Varying a nanobody against a bacterial cell wall-binding protein

The target is a cell wall-binding protein from Gammaproteobacteria, or possibly one domain of it: MKTYAFATLIASIFLLSGCTGEPSEQDIYTAMNKVVEQTNAIVKSIAGKDVPKDALRELKSVKKHDCVKVSDKSYKCNVTAIVDNEKRTAAVTLVKTDDGWQVVDK

The binder is a nanobody, which starts as: EVQLVESGGRLVRTGGSLRLSCAASGFTSNIHLVGWFRQAPGKEREVVAAILRSNGRTWHADSVKGRFTISRDNAKNTVYLQMNSLKPEDTAVYYCAALVLKPGHVFSKLYWGQGTQVTVSS

Predicted starting complex, target first:
């Protein structure tokens, strides 16, 4: 009697396509770097043209560790960030919007 | 959070002197930079001076160089603006702002005071 493995094929397709809704490491970097750049712009407006380099922040890299879903389209992620050549471990909350991931709860 | 309170604004005559204070409370060890801004009636807010907490480096707008001096007293968590040779065009509400970086956080945040009025009469 014919028994088709439709569930097996469907399960394989689901496994290959992935089901995660959480932000990628690149998404986290992009969202975090937007905040860093916005803050640098404010510092430049305060200090004028000759702002000292140590008054600006540079996000060199982010390592994603784990994320936990907080609500629909919102995740809290543990990361290690290289900021101004120093490692900083932090938890960041990101919300997916039409314009991409955005950091909240700074 | 960080709170900033300006004081010292008052009416002074042209050519007079005045010292403004910006007292900080809250997570004050995390203040990285403090700036003074001013806003005259009908004008946009402009930067007047700033000081970096880590090494005391300062900046002053060209319009106030030689007349105004920003300084700090870290023990009191207070930043000052010494204003000499005051002119009527220095009349404005003066605000301080602090850039705060909390330990372990990636991001800075800018806090503003409520402002103090300086009026320079002819």
């Amino acid at each position: 009697m014919k028994t088709y493995a439709f569930a097996t094929l469907i399960a394989s397709i689901f496994l290959l396509s992935g089901c995660t809704g959480e932000p990628s490491e690149q998404d986290i970097y992009t969202a975090m770097n937007k905040v860093v750049e916005q803050t640098n712009a404010i510092v430049k407006s305060i200090a004028g043209k000759d702002v000292p380099k140590d008054a600006l922040r540079e996000l060199k890299s982010v390592k994603k560790h784990d994320c936990v879903k907080v609500s629909d389209k919102s995740y809290k992620c543990n990361v290690t960030a290289i900021v101004d050549n120093e490692k900083r471990t932090a938890a960041v909350t990101l919300v997916k919007t039409d314009d991409g991931w955005q950091v909240v709860d700074k | 959070e960080v709170q900033l309170v300006e004081s010292g604004g008052r009416l002074v005559r042209t050519g007079g002197s005045l010292r403004l204070s910006c007292a900080a409370s809250g997570f004050t060890s995390n203040i990285h930079l403090v700036g003074w801004f001013r806003q005259a009636p009908g004008k946009e807010r402009e930067v007047v001076a700033a000081i970096l907490r880590s090494n005391g480096r300062t900046w002053h707008a060209d319009s106030v160089k030689g007349r105004f001096t920003i300084s700090r007293d870290n023990a009191k968590n207070t930043v000052y603006l010494q204003m000499n040779s005051l002119k009527p065009e220095d009349t404005a509400v003066y605000y301080c702002a602090a850039l705060v970086l909390k330990p372990g956080h990636v991001f800075s945040k800018l806090y503003w005071g409520q402002g103090t009025q300086v009026t320079v009469s002819s």

The site has a helical part, including target Val35, Thr39, Ile46 and Ala55, and a strand part, including target Arg88 and Val103. At the start, binder Leu33, Phe37, Val47 and Ala50 surround target Ile46, while CDR3, the third binding loop, touches both helix and strands. Numbering runs sequentially along each chain, without an antibody scheme.

Every structure and binding verdict here comes from computation, with no experiment behind it. Each round mutates the template, meaning the best design so far, and is judged against it.

Q: In round 1, is leucine 52 to tryptophan an upgrade or a downgrade for binding?

A: Neither; the prediction is a sideways move. In CDR2, Leu52 rests against target Ala55. The larger ring also reaches target Asp54, and binder Ser108 gains a hydrogen bond to target Arg57. The extra contacts bring no clear benefit, so leucine stays.

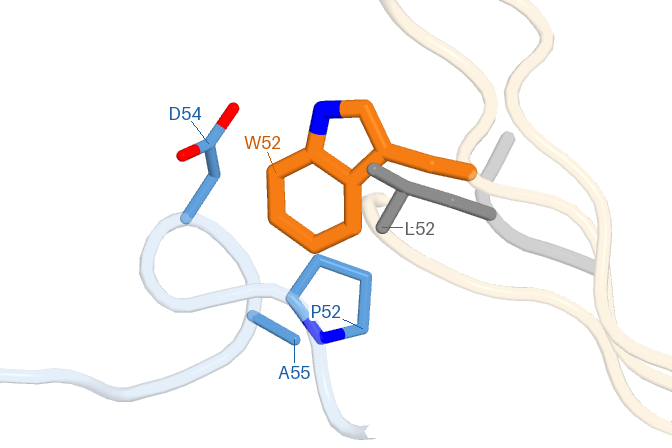
Leucine 52 to tryptophan, with the old side chain gray, the new one orange, and target Pro52, Asp54 and Ala55 blue. Each close-up shows one of several predicted models, with close polar atoms joined by dashes; some don't hold up in repeat predictions, and the text doesn't count them.

Q: After leucine 33 to isoleucine and glycine 104 to asparagine in round 2, does the binder attach better?

A: Yes, it is predicted to attach better, and both mutations enter the template. Residue 33 in CDR1 still lies against target Ile46, while residue 104 in CDR3 only grazes the target before and after. Elsewhere, binder Asn55 gains a hydrogen bond to target Asp54, Leu99 meets target Ile42, and Lys102 forms a salt bridge with target Asp105. Binder His105 loses its backbone hydrogen bond with target Arg88, and Phe107 leaves target Met32. The benefit may be indirect, and neither mutation can be credited alone.

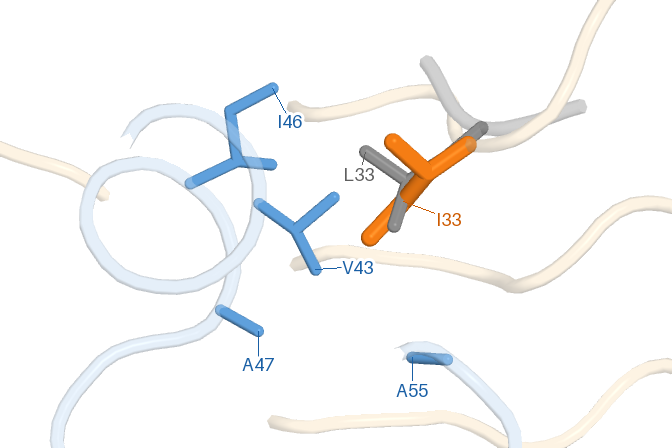
Leucine 33 to isoleucine, with target Val43, Ile46, Ala47 and Ala55.

Q: If we change leucine 99 to glycine in round 3, do we lose affinity?

A: Yes, predicted affinity falls sharply. Leu99 in CDR3 sits against target Ile42, and glycine has no side chain to offer in its place. The variant cannot be placed reliably on the target, so lost hydrophobic contact and a floppier loop are only plausible explanations.

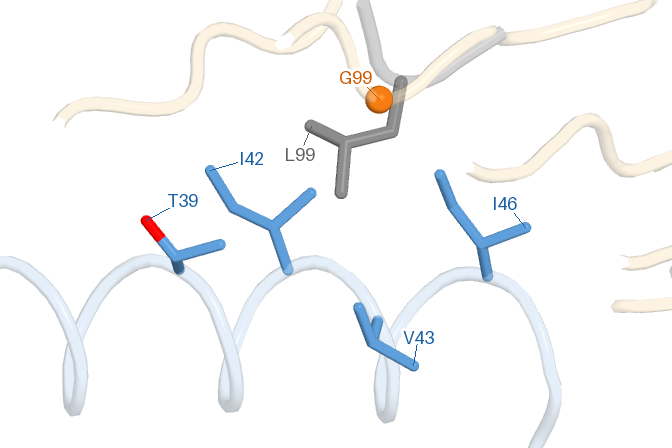
Leucine 99 to glycine, with target Thr39, Ile42, Val43 and Ile46.

Q: In round 4, does histidine 32 to methionine undermine what the template does well?

A: Yes, it undermines predicted binding. His32 in CDR1 touches target Ala55 and Arg57 and hydrogen-bonds to the Ala55 backbone. Methionine lacks the ring nitrogens for that bond and simply leans on Ala55. The binder shifts, regaining some CDR3 contacts but losing others, including Leu99 with target Ile42. The histidine may help hold the binder in position.

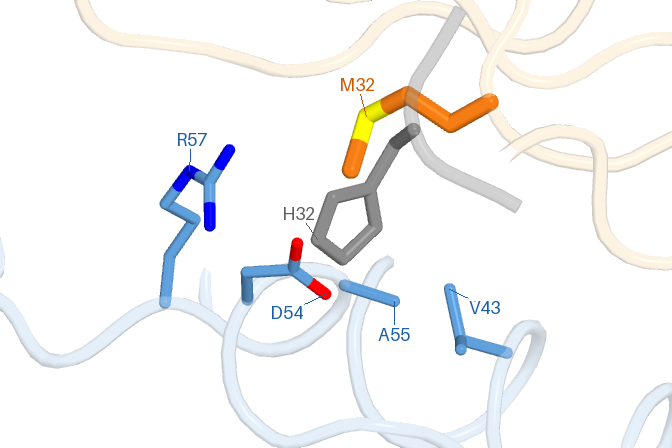
Histidine 32 to methionine, with target Val43, Asp54, Ala55 and Arg57.

Q: If the template acquires phenylalanine 107 to histidine in round 5, which way does binding move?

A: Upward, by prediction, and the mutation is carried forward. This CDR3 position keeps target Val35, Val103 and Asp105 but lets go of Val104. Binder Lys102 now presses against target Asp105, and Val106 gains contact with target Val36 and a backbone hydrogen bond with Thr39, although binder His32 eases off target Ala55. A smaller, more polar ring may let the loop settle beside the charged aspartate.

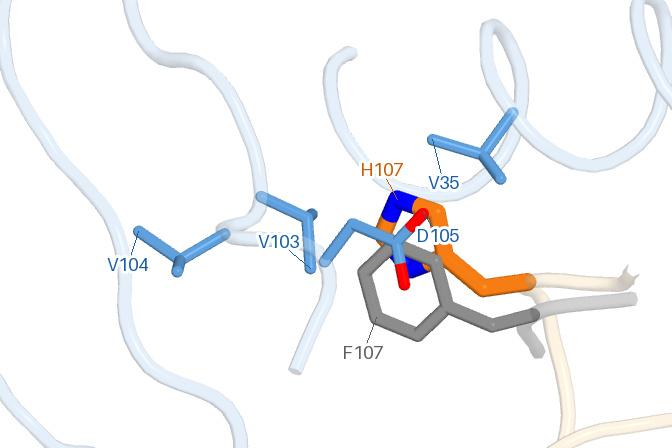
Phenylalanine 107 to histidine, with target Val35, Val103, Val104 and Asp105.

Q: Is round 6, leucine 52 to glutamine, an upgrade or a downgrade?

A: A predicted downgrade. In this template, Leu52 contacts both target Asp54 and Ala55. Glutamine keeps Ala55 and hydrogen-bonds to the Asp54 backbone, but that bond may not repay the cost of taking a polar amide out of water.

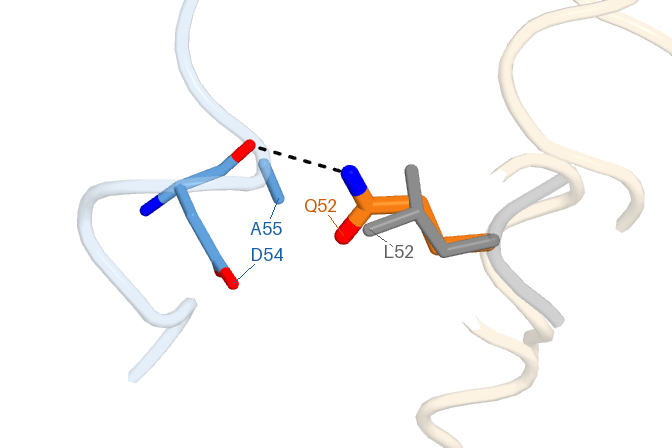
Leucine 52 to glutamine, with target Asp54 and Ala55.

Q: Does the binder attach better after histidine 107 to leucine in round 7?

A: No, it is expected to attach less well. Leucine touches the same target residues, Val35, Val103 and Asp105, yet the contacts that binder Lys102 and Val106 gained in round 5 disappear. This suggests that histidine matters partly for how it positions its neighbours.

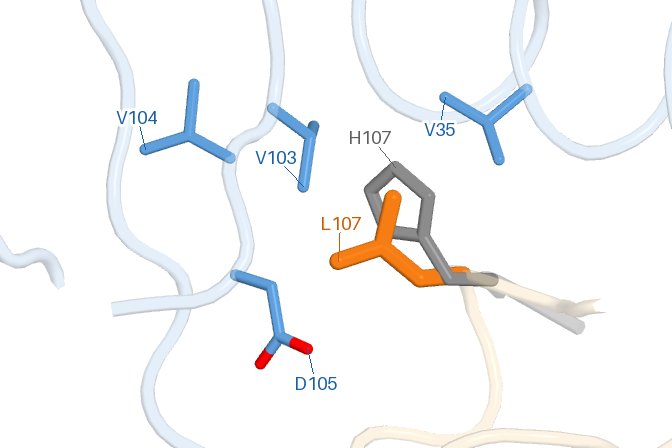
Histidine 107 to leucine, with target Val35, Val103, Val104 and Asp105.

Q: If round 8 combines leucine 52 to lysine with leucine 110 to tryptophan, do we lose affinity?

A: Yes, computed affinity falls. Lys52 gives up target Ala55 and hardly reaches Asp54. In CDR3, Leu110 only brushes target Ile42 and Ile46, whereas tryptophan lies against Val43. Despite some gains elsewhere, binder His32 and Asn55 lose their hydrogen bonds, and Ile33 parts from target Ile46. Either mutation, or both, could be responsible.

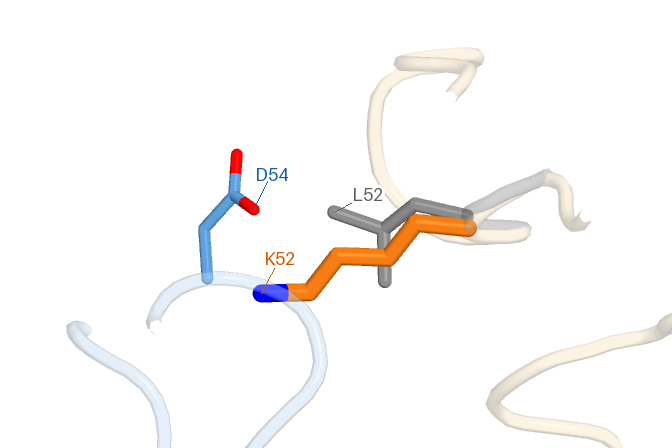
Leucine 52 to lysine near target Asp54, with the old binder laid onto the new pose.

Q: In round 9, does leucine 52 to tryptophan undermine the current template?

A: Yes, modelled binding suffers. Tryptophan leaves target Asp54, touches Val43, Ala47 and Ala55, and hydrogen-bonds to the Ala55 backbone. However, binder His32, Ile33 and Asn55 lose the same contacts as in round 8, perhaps displaced by the bulky ring. This mutation was neutral in round 1, so its effect depends on the surrounding sequence.

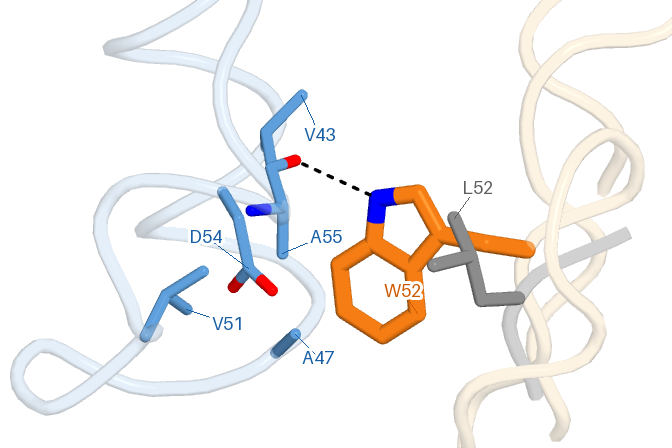
Leucine 52 to tryptophan, with target Val43, Ala47, Val51, Asp54 and Ala55.

Q: Which way does binding move with histidine 105 to threonine in round 10?

A: Upward in the prediction, so threonine joins the template. His105 in CDR3 lies against target Arg88 and makes a backbone hydrogen bond with target Arg57, while threonine merely skims that Arg57. Binder His107 gains a hydrogen bond to the backbone of target Val103, as Val106 loses its bond with target Thr39. The smaller residue may help by letting the loop seat His107 better.

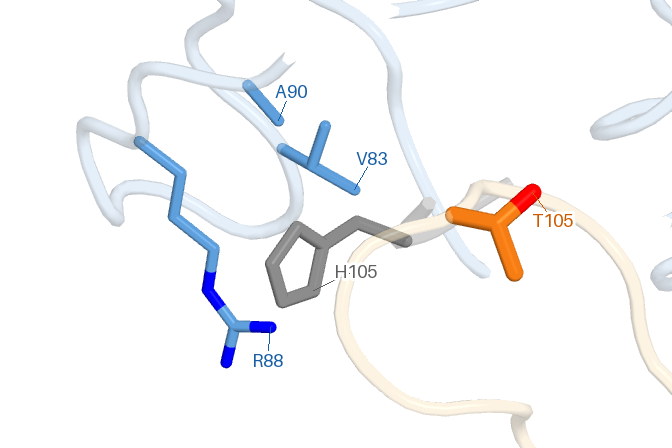
Histidine 105 to threonine, with target Val83, Arg88 and Ala90.

Q: In round 11, is histidine 107 to tyrosine an upgrade or a downgrade?

A: A downgrade in predicted binding. Tyrosine keeps target Val35 and Asp105 but loses Val103, hydrogen bond included. Binder Lys102 sits less snugly on target Asp105, and binder Arg57 loses its salt bridge with target Asp54. The longer side chain probably fits this spot less well than histidine's compact ring.

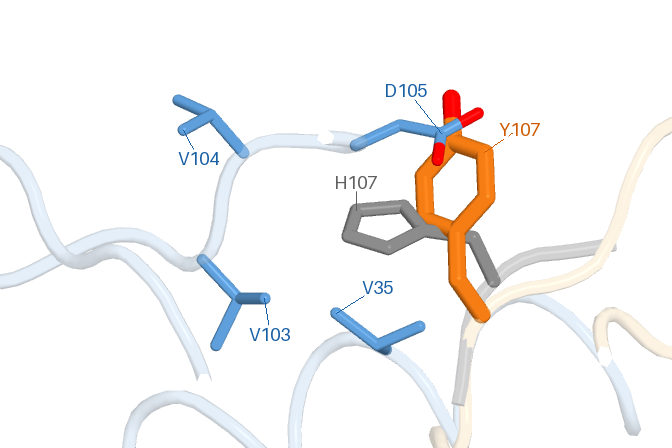
Histidine 107 to tyrosine, with target Val35, Val103, Val104 and Asp105.

Q: With serine 108 to tyrosine and leucine 110 to phenylalanine in round 12, does the binder attach better?

A: No, it is predicted to attach far less well. In the template's CDR3, Ser108 hydrogen-bonds to target Thr39 and Leu110 rests on target Ile42. Two aromatic rings may crowd this helix, but the variant yields no trustworthy arrangement to inspect, and the two effects cannot be separated.

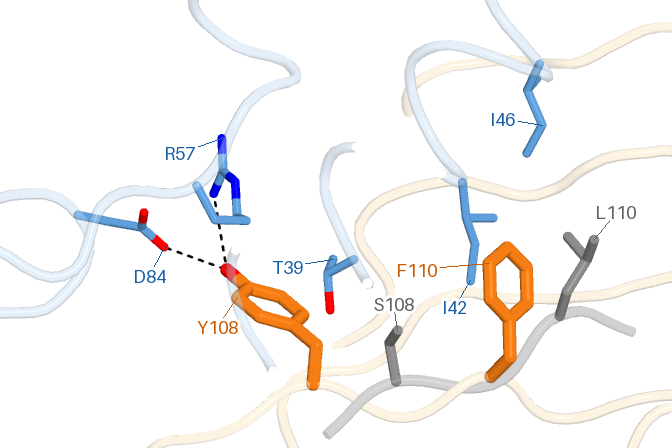
Serine 108 to tyrosine and leucine 110 to phenylalanine, with target Thr39, Ile42, Ile46, Arg57 and Asp84.

Q: Do we lose affinity with serine 108 to histidine in round 13?

A: Yes, modelled affinity drops. Histidine still hydrogen-bonds to target Thr39 and additionally reaches Gln38 and Ile42. Other contacts appear too, but binder Leu110 leaves target Ile42, His107 loses its bond to target Val103, and binder Arg57 loses its salt bridge. A larger residue here seems to gain contacts at its neighbours' expense.

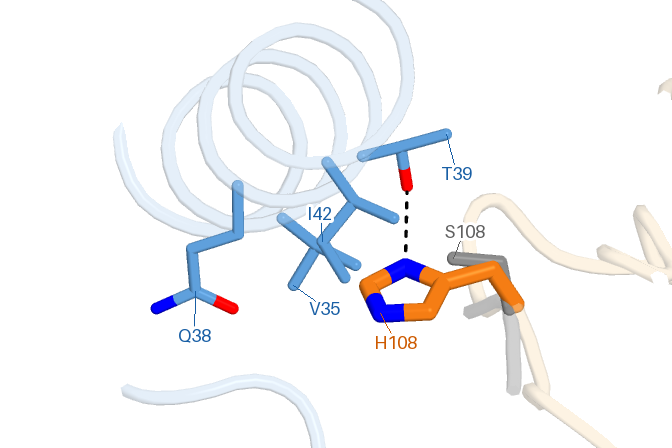
Serine 108 to histidine, with target Val35, Gln38, Thr39 and Ile42.

Q: Does leucine 52 to isoleucine, in round 14, undermine the template?

A: Yes, it weakens predicted binding. Isoleucine keeps target Ala55 but trades Asp54 for Pro52. Binder Val106 gains a backbone hydrogen bond with target Arg57, while His107 loses its bond to target Val103. The two side chains are alike in size and hydrophobicity, so the position of the branch probably matters.

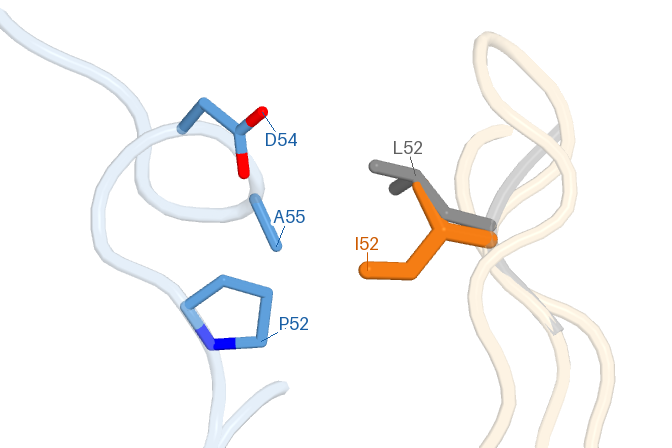
Leucine 52 to isoleucine, with target Pro52, Asp54 and Ala55.

Q: Suppose the template takes glycine 35 to glutamate in round 15: where does binding go?

A: Downward, and a long way, the prediction says. Gly35, at the end of CDR1, makes only glancing contact with target Ile46. Glutamate presses against it, which likely buries a charge on a hydrophobic surface. Binder Ile33 picks up target Val43, while Leu110 loses target Ile42.

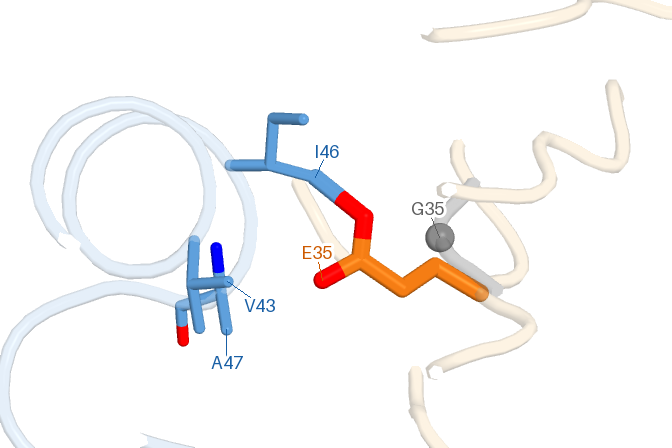
Glycine 35 to glutamate, with target Val43, Ile46 and Ala47.

Q: Is leucine 110 to tyrosine, in round 16, an upgrade or a downgrade?

A: A large predicted downgrade. Tyrosine retains leucine's contact with target Ile42 and adds Ile46, and binder Val106 gains a backbone hydrogen bond with target Arg57. These contacts do not explain the drop, though a rigid ring with a polar tip may sit poorly against two isoleucines.

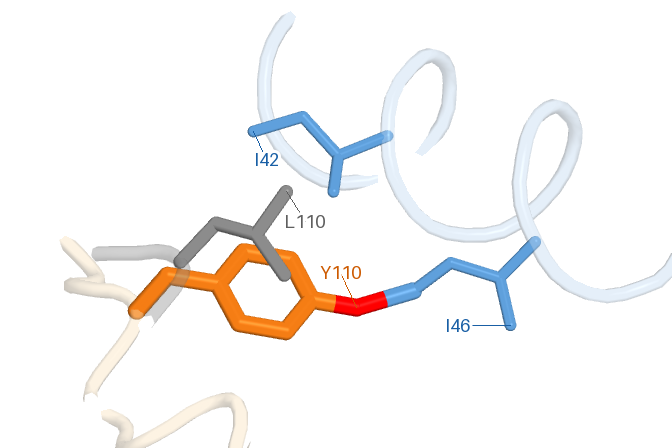
Leucine 110 to tyrosine, with target Ile42 and Ile46.

The best design overall is the template from round 10: EVQLVESGGRLVRTGGSLRLSCAASGFTSNIHIVGWFRQAPGKEREVVAAILRSNGRTWHADSVKGRFTISRDNAKNTVYLQMNSLKPEDTAVYYCAALVLKPNTVHSKLYWGQGTQVTVSS

It carries leucine 33 to isoleucine, glycine 104 to asparagine, histidine 105 to threonine and phenylalanine 107 to histidine. It is predicted to bind far better than the start, with moderate confidence in the modelled interface.

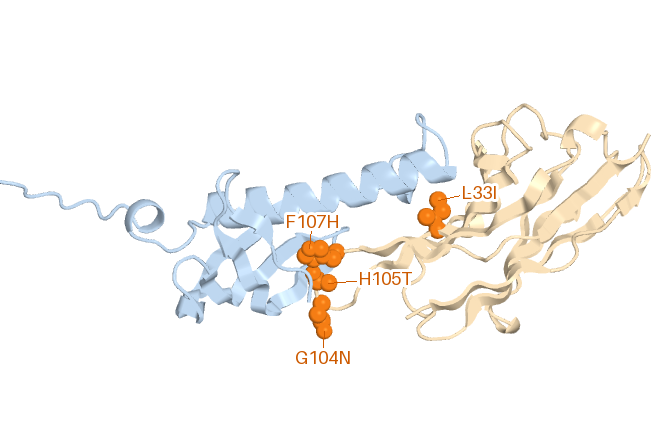
The final complex, with the target pale blue, the binder pale orange and the side chains that differ from the start as orange spheres.

Along the target's helix, the predictions favor a close hydrophobic fit. Binder Ile33, Ala50 and the framework residues Phe37 and Val47 gather around target Ile46. Binder Leu99 and Leu110 cover target Ile42, Val106 meets target Met32, Val35 and Val36, and Trp59 spans target Ala47, Val51 and Pro52.

Around that core, they favor well-placed polar groups: binder His32 at the backbone of target Ala55, binder Asn55 and Arg57 at target Asp54, Lys102 at target Asp105, and a small serine at 108 for target Thr39. At binder position 107, histidine does better than phenylalanine, leucine or tyrosine. Threonine is preferred to histidine at 105, and nothing tried beats leucine at 52.

The predictions disfavor removing the binder's Leu99 side chain, replacing His32 with methionine, putting glutamate at 35, or adding rings at 108 or 110. Several weaker variants touch more of the target at the mutated position, so a new contact has to be weighed against what the rest of the interface gives up.